Side-chain swaps in a nanobody against a polymer-forming protein

The target is a polymer-forming protein from the Rhizobium/Agrobacterium group, or possibly one domain of it: MDQHIGDLIVTDVTIVSRHVTGLTHVKPGGNLIASGGLSGGLKIEAGANAVVSGEVGRNIHNEGNLVLSGNVLGRILGPGSVIKSAEASVSGDDRPLTS

The starting nanobody, numbered sequentially like the target, is: EVQLVESGGGLVQPGGSLTLSCAASGFTFSGLVMAWYRQAPGKKRELVAGVTLRGKTEYMDSVKGRFTISRDNAKNSVYLQMNSLRAEDTAVYYCAAIKVYGRPFEYWGQGTLVTVSS

This is the structural model for those sequences.
Amino acid sequence: MDQHIGDLIVTDVTIVSRHVTGLTHVKPGGNLIASGGLSGGLKIEAGANAVVSGEVGRNIHNEGNLVLSGNVLGRILGPGSVIKSAEASVSGDDRPLTS
Amino acid sequence: EVQLVESGGGLVQPGGSLTLSCAASGFTFSGLVMAWYRQAPGKKRELVAGVTLRGKTEYMDSVKGRFTISRDNAKNSVYLQMNSLRAEDTAVYYCAAIKVYGRPFEYWGQGTLVTVSS
Repeated sequence: MDQHIGDLIVTDVTIVSRHVTGLTHVKPGGNLIASGGLSGGLKIEAGANAVVSGEVGRNIHNEGNLVLSGNVLGRILGPGSVIKSAEASVSGDDRPLTS
Repeated sequence: EVQLVESGGGLVQPGGSLTLSCAASGFTFSGLVMAWYRQAPGKKRELVAGVTLRGKTEYMDSVKGRFTISRDNAKNSVYLQMNSLRAEDTAVYYCAAIKVYGRPFEYWGQGTLVTVSS
């Protein structure tokens, strides 16, 4: 099973189909398309975009723009815009954070 | 209105080949990331191949060397050449167009079935 071990830094248009075990961090000018699992969570800076159809294992910290059709096990935090499809779910919104 | 129409699916024997096509209408094709996804029964949808605005390609590991994504911006079309097909490639294949400039958005086709079976 192929994985990206550790953090992933995104500074351009990047398509990710594998699991990422660390934090995925989309920097200004970055545009992420992610269908793999983002087990270490996702951070989107201002001036960055993410389109996520996979599962995010922790929180999303969003200061940019997020389009979500996948599932988030944690919460979506931060002031950035979020467009969720009908299939999307955010499990952490309905319970207190544990960490 | 953005429309994506897939074609080229069908029944093929192991080791065979198919070419999937996706025609797009209702927008400027060159501004999009184009991708093929697939979904087998009981499984989650997975990215098979994608091609960026600048032509950079990405493949899932199990299809590398067998599948080739290409785009023809003049025809508003994207293709998936599938060679050396295996039973595990059986799935509904979906074309997707992903707008990544300004406010991002995903557009999906209705799918075309590929069956790899003796």

All structures and binding outcomes described here come from computation, not from experiment.

Trial 1 applies Y59L in CDR2 and E106D in CDR3 to the starting design, the initial baseline, and comes out far behind in the prediction. Beforehand, binder Tyr59 grazes target Ser17, and binder Glu106 rests against target Val51. Leucine removes an aromatic ring and aspartate shortens the acidic side chain, but the variant cannot be placed reliably on the target, so neither change can be singled out.

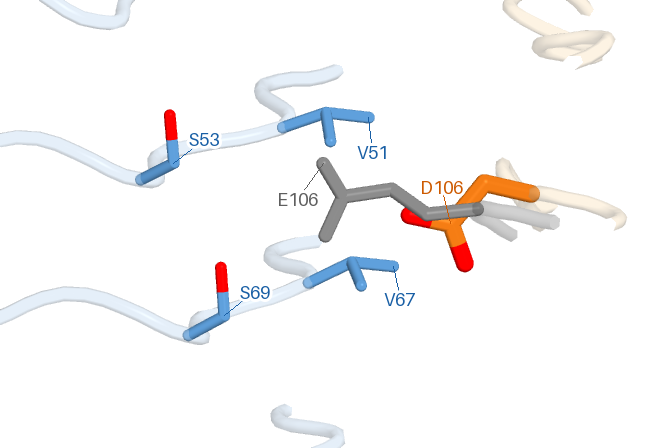
The E106D swap with target Val51, Ser53, Val67 and Ser69, showing the old side chain in gray, the new one in orange and target residues in blue. Throughout, dashed lines are the polar contacts of just the one model drawn; some don't hold up in repeat predictions, and the text doesn't count them.

Trial 2, R103P in CDR3, is level with the baseline in silico and is not kept. Binder Arg103 only brushes target Ile83, and the proline is similarly marginal against target Asn65. Elsewhere, binder Glu58 gains a hydrogen bond to target Ser17. The long, positively charged side chain appears dispensable in this background.

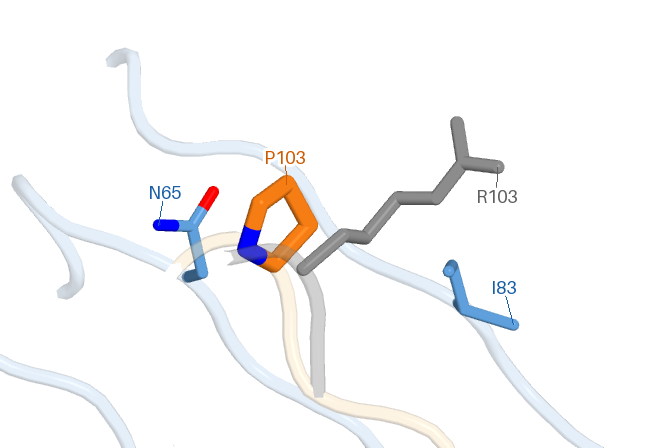
The R103P swap with target Asn65 and Ile83.

Trial 3 combines I98W and P104S in CDR3 and is strongly disfavored by the calculation. In the baseline, binder Ile98 lies against target Ile33 and Val51, while binder Pro104 sits on target Asn49, Asn65 and Val67, all strand residues. The variant has no dependable binding geometry. Tryptophan may be too bulky for the aliphatic patch, and serine gives up proline's rigidity and nonpolar surface, but the effects are not separated.

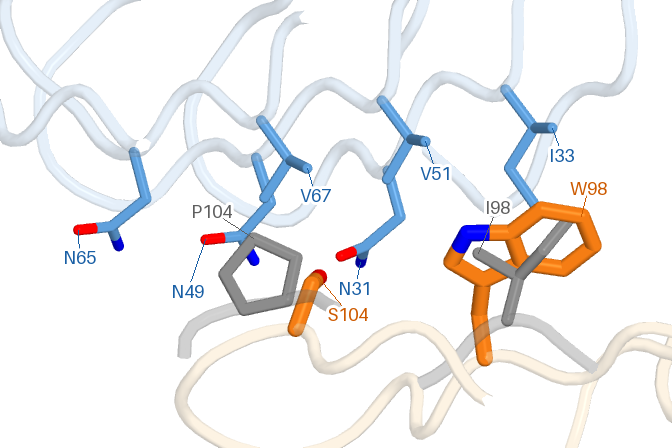
The I98W and P104S swaps with target Asn31, Ile33, Asn49, Val51, Asn65 and Val67.

Trial 4 introduces R103Y and F105V in CDR3, and the result is expected to be a much weaker binder. Binder Arg103 and Phe105 make only glancing contact with target Ile83 and Val67, respectively, and the variant's placement is uncertain. Such light contacts do not explain so large a drop.

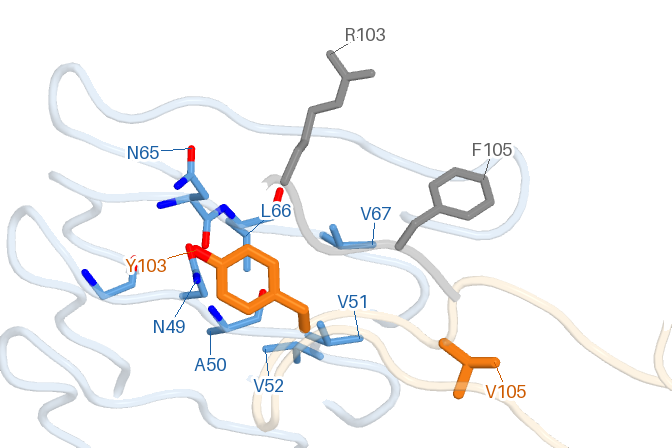
The R103Y and F105V swaps, laid onto the earlier design's pose, with target residues including Asn49, Val51, Asn65 and Val67.

In trial 5, E58D in CDR2 and P104L in CDR3 are together expected to hurt considerably. Binder Glu58 originally leans on target Ile15, and binder Pro104 covers target Asn49, Asn65 and Val67. No trustworthy arrangement emerges for the variant. Aspartate may have too little reach, or leucine may reshape the loop that proline constrains.

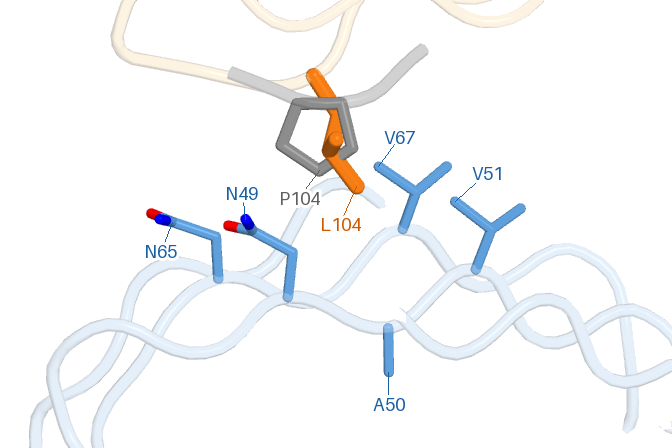
The P104L swap with target Asn49, Ala50, Val51, Asn65 and Val67.

Trial 6, pairing F105W with E106F, underperforms in silico. In the baseline, binder Phe105 skims target Val67 and binder Glu106 contacts target Val51. The larger aromatic side chains may fit poorly beside these valines, although the modelled complex is too uncertain to show where they lie.

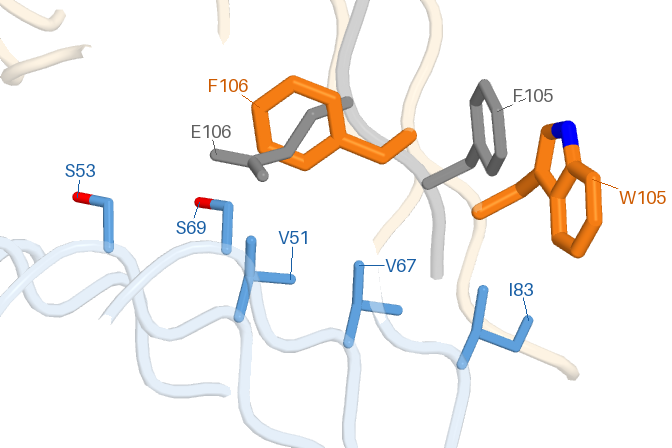
The F105W and E106F swaps with target Val51, Ser53, Val67, Ser69 and Ile83.

Trial 7, pairing F105Y with E106V, outperforms the starting design in silico and becomes the baseline. Binder Tyr105 has no persistent contact, whereas phenylalanine skims target Val67, and binder Val106 touches target Val51 more lightly than glutamate does. The gains appear in CDR2, where binder Glu58 now lies against target Ser17 and hydrogen bonds to its side chain and backbone. This suggests a subtle reseating of the nanobody, which cannot be assigned to either swap alone.

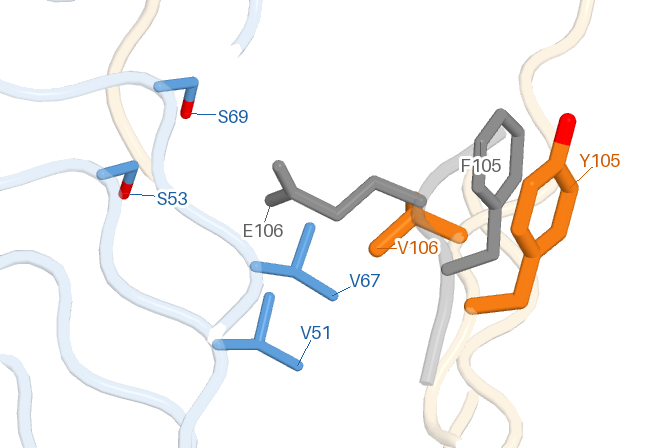
The F105Y and E106V swaps with target Val51, Ser53, Val67 and Ser69.

Trial 8 makes the CDR3 swap V100S, which the calculation heavily disfavors. Binder Val100 nestles against target Val13, Asn31 and Ile33, and its backbone hydrogen bonds to target Asn31 and Asn49. With serine, no reliable binding mode remains. Serine has the same backbone groups, so valine's branched, nonpolar side chain probably matters both for packing and for holding that backbone in place.

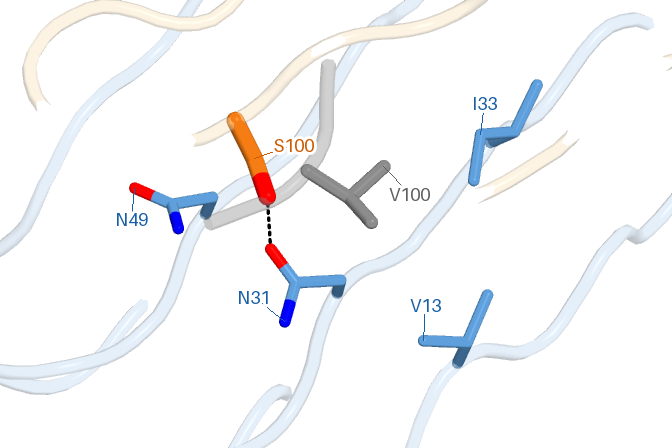
The V100S swap with target Val13, Asn31, Ile33 and Asn49.

Trial 9 brings L53P and R54K into CDR2 and comes out ahead in the prediction, so both are carried forward. Neither original residue contacts the target consistently. Afterwards, binder Pro53 just reaches target Val13, while binder Lys54 still lacks a partner. Proline might steady the loop, but this small contact hardly explains the gain, and the swaps are not tested apart.

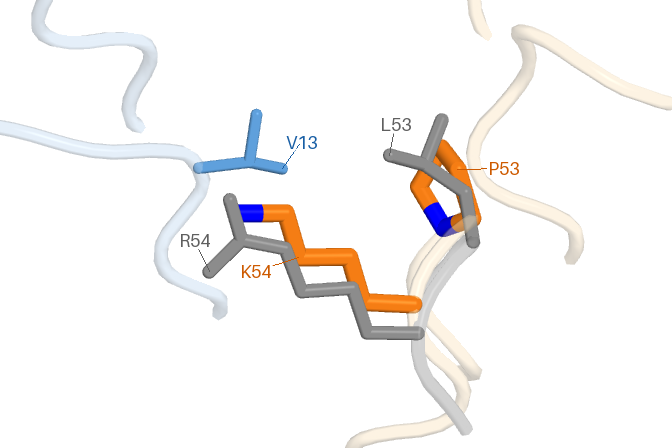
The L53P and R54K swaps with target Val13.

With P104L and V106W, trial 10 underperforms the new baseline by a wide margin in silico. Binder Leu104 retains proline's contacts with target Asn49, Asn65 and Val67 and adds target Val51. Binder Trp106 presses on target Val51 and Val67, which valine only grazes. Meanwhile, binder Ile98 and Val100 both lose their packing against target Ile33, suggesting that added bulk at one end of CDR3 displaces the other.

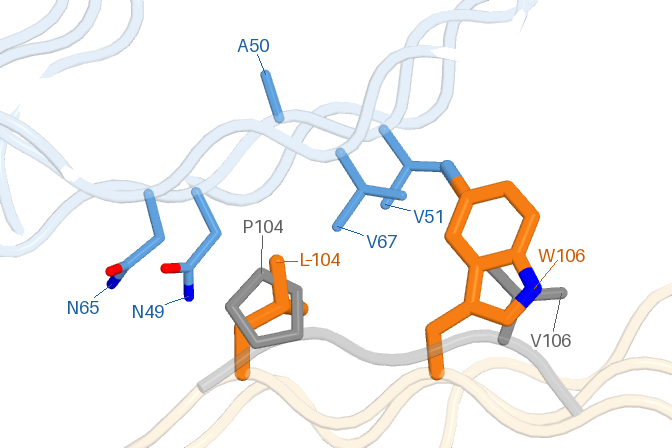
The P104L and V106W swaps with target Asn49, Ala50, Val51, Asn65 and Val67.

Trial 11 joins Y59H with I98S and is expected to give a much weaker binder. The backbone of binder Tyr59 hydrogen bonds to target Ser17 in this baseline, whereas histidine makes only faint contact there. Binder Ser98 scarcely reaches target Ile33, giving up isoleucine's packing on target Ile33 and Val51. Either loss could matter, and a small polar side chain is a poor chemical match for that nonpolar pair.

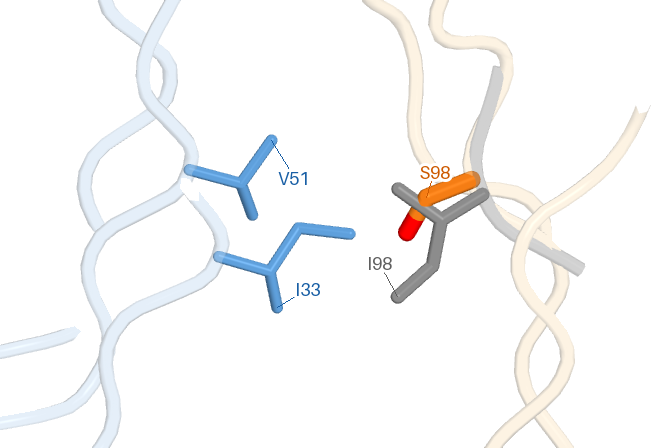
The I98S swap with target Ile33 and Val51.

Trial 12, G50E in CDR2, falls far behind in the prediction. Binder Gly50 lies just within reach of target Ile15, and the glutamate variant cannot be positioned with confidence. A long, charged side chain plausibly lacks room here, or is costly to bury beside a hydrophobic residue.

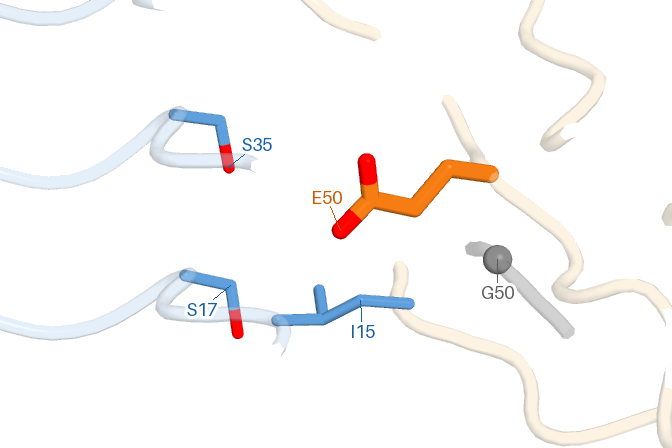
The G50E swap with target Ile15, Ser17 and Ser35.

In trial 13, the CDR2 swap V51F is expected neither to help nor to hurt, and the baseline stands. Both valine and phenylalanine at binder position 51 merely brush target Ile15. Binder Leu47 gains packing on that residue, while binder Val100 loses it on target Ile33. The side chain at this position seems to contribute little directly.

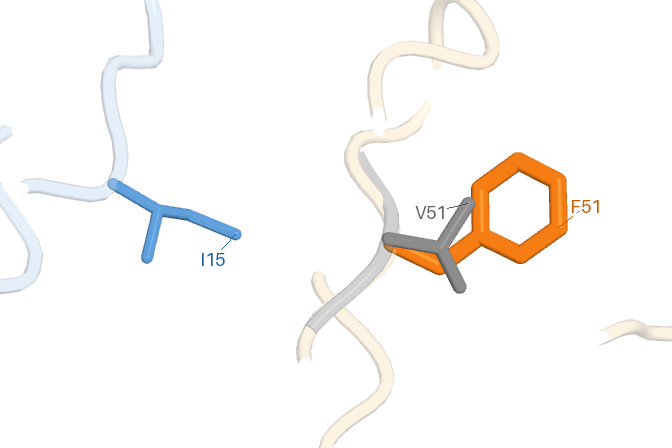
The V51F swap with target Ile15.

Trial 14 combines V33I in CDR1 with K54D in CDR2 and is sharply disfavored by the calculation. Binder Val33 contacts target Ile15 and Ile33, and its replacement keeps the latter but trades target Ile15 for Val13. Binder position 54 has no lasting contact either way. Binder Val100 loses packing on target Val13 and Ile33, and a new salt bridge from binder Lys56 to target Asp12 does not rescue the design. The larger isoleucine may disturb a close hydrophobic fit, though the charge reversal could also contribute.

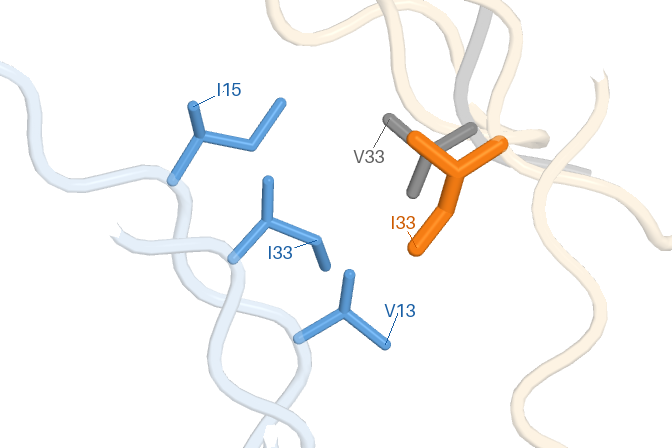
The V33I swap with target Val13, Ile15 and Ile33.

Trial 15 makes E58Q alone, a swap expected to hurt greatly. Binder Glu58 rests on target Ile15 and Ser17 and hydrogen bonds to both the side chain and backbone of that serine. Glutamine keeps the Ile15 contact and the side-chain bond, but loses the backbone bond and the packing on Ser17. Since the two residues are similar in size, the site appears to prefer a carboxylate, whose oxygens can both accept hydrogen bonds.

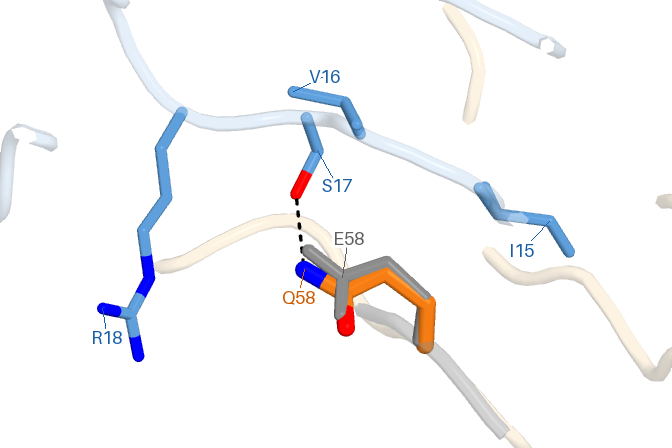
The E58Q swap with target Ile15, Val16, Ser17 and Arg18.

Trial 16, with Y59R and V106W, markedly underperforms in silico. Binder Trp106 again makes fuller contact than valine with target Val51 and Val67. However, binder Arg59 only grazes target Ser17, losing tyrosine's backbone hydrogen bond, and binder Glu58 loses its bond to the Ser17 backbone. Disruption around this serine is a plausible cause, and either swap could produce it.

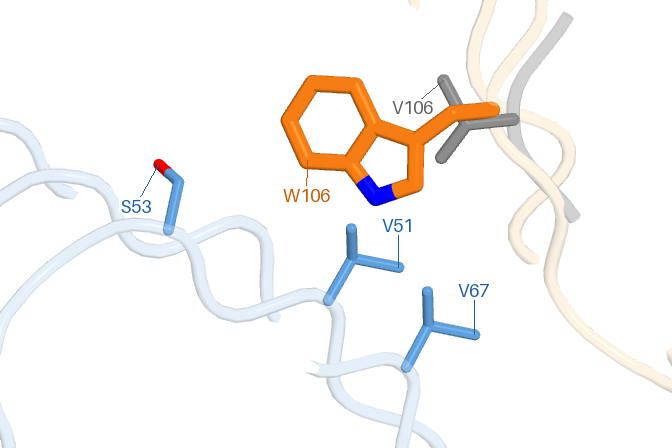
The V106W swap with target Val51, Ser53 and Val67.

Trial 17, G31T in CDR1, is favored by the calculation and is kept. Neither glycine nor threonine at binder position 31 holds a contact with the target, and binder Val100 loses its packing on target Ile33. The contacts therefore do not explain the gain, although threonine may act indirectly by limiting the loop's flexibility.

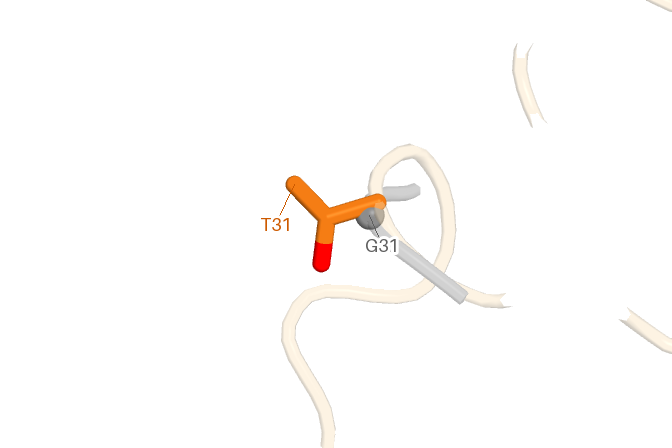
The G31T swap, with no target residue close enough to be drawn.

The best design overall carries G31T, L53P, R54K, F105Y and E106V. Its interface is confidently modelled, and it is expected to be a much stronger binder than the starting nanobody. Its sequence is: EVQLVESGGGLVQPGGSLTLSCAASGFTFSTLVMAWYRQAPGKKRELVAGVTPKGKTEYMDSVKGRFTISRDNAKNSVYLQMNSLRAEDTAVYYCAAIKVYGRPYVYWGQGTLVTVSS

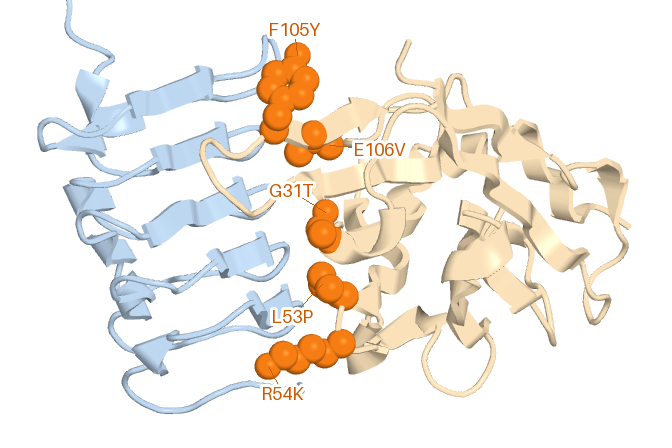
The whole final complex, with the target in pale blue, the binder in pale orange and the side chains that differ from the start as orange spheres.

The predictions favor a binder that covers the target's strands with modestly sized side chains and anchors itself with hydrogen bonds. Binder Val33 and Thr52 meet target Ile15, with Thr52 also on target Val13, and the aliphatic binder Ile98 meets target Ile33. Binder Pro104 sits on target Asn49, Asn65 and Val67. Single swaps give the clearest support to glutamate at binder position 58, which engages target Ser17 alongside the backbone of binder Tyr59, and to nonpolar valine at position 100, whose backbone bonds to target Asn31 and Asn49. Further modelled links, not probed in the final design, join the binder Gly102 backbone to target Asn49, binder Arg103 to target Ser81, and binder Lys64 to target Asp2.

The predictions disfavor glutamine at binder position 58, serine at 100 and glutamate in place of Gly50. Paired swaps also caution against replacing binder Val33, Tyr59, Ile98 or Pro104, and against large aromatics at 106, even when they add local contact. The favored changes lie at the margins of the interface or outside it, and leave the side chains at its center unchanged.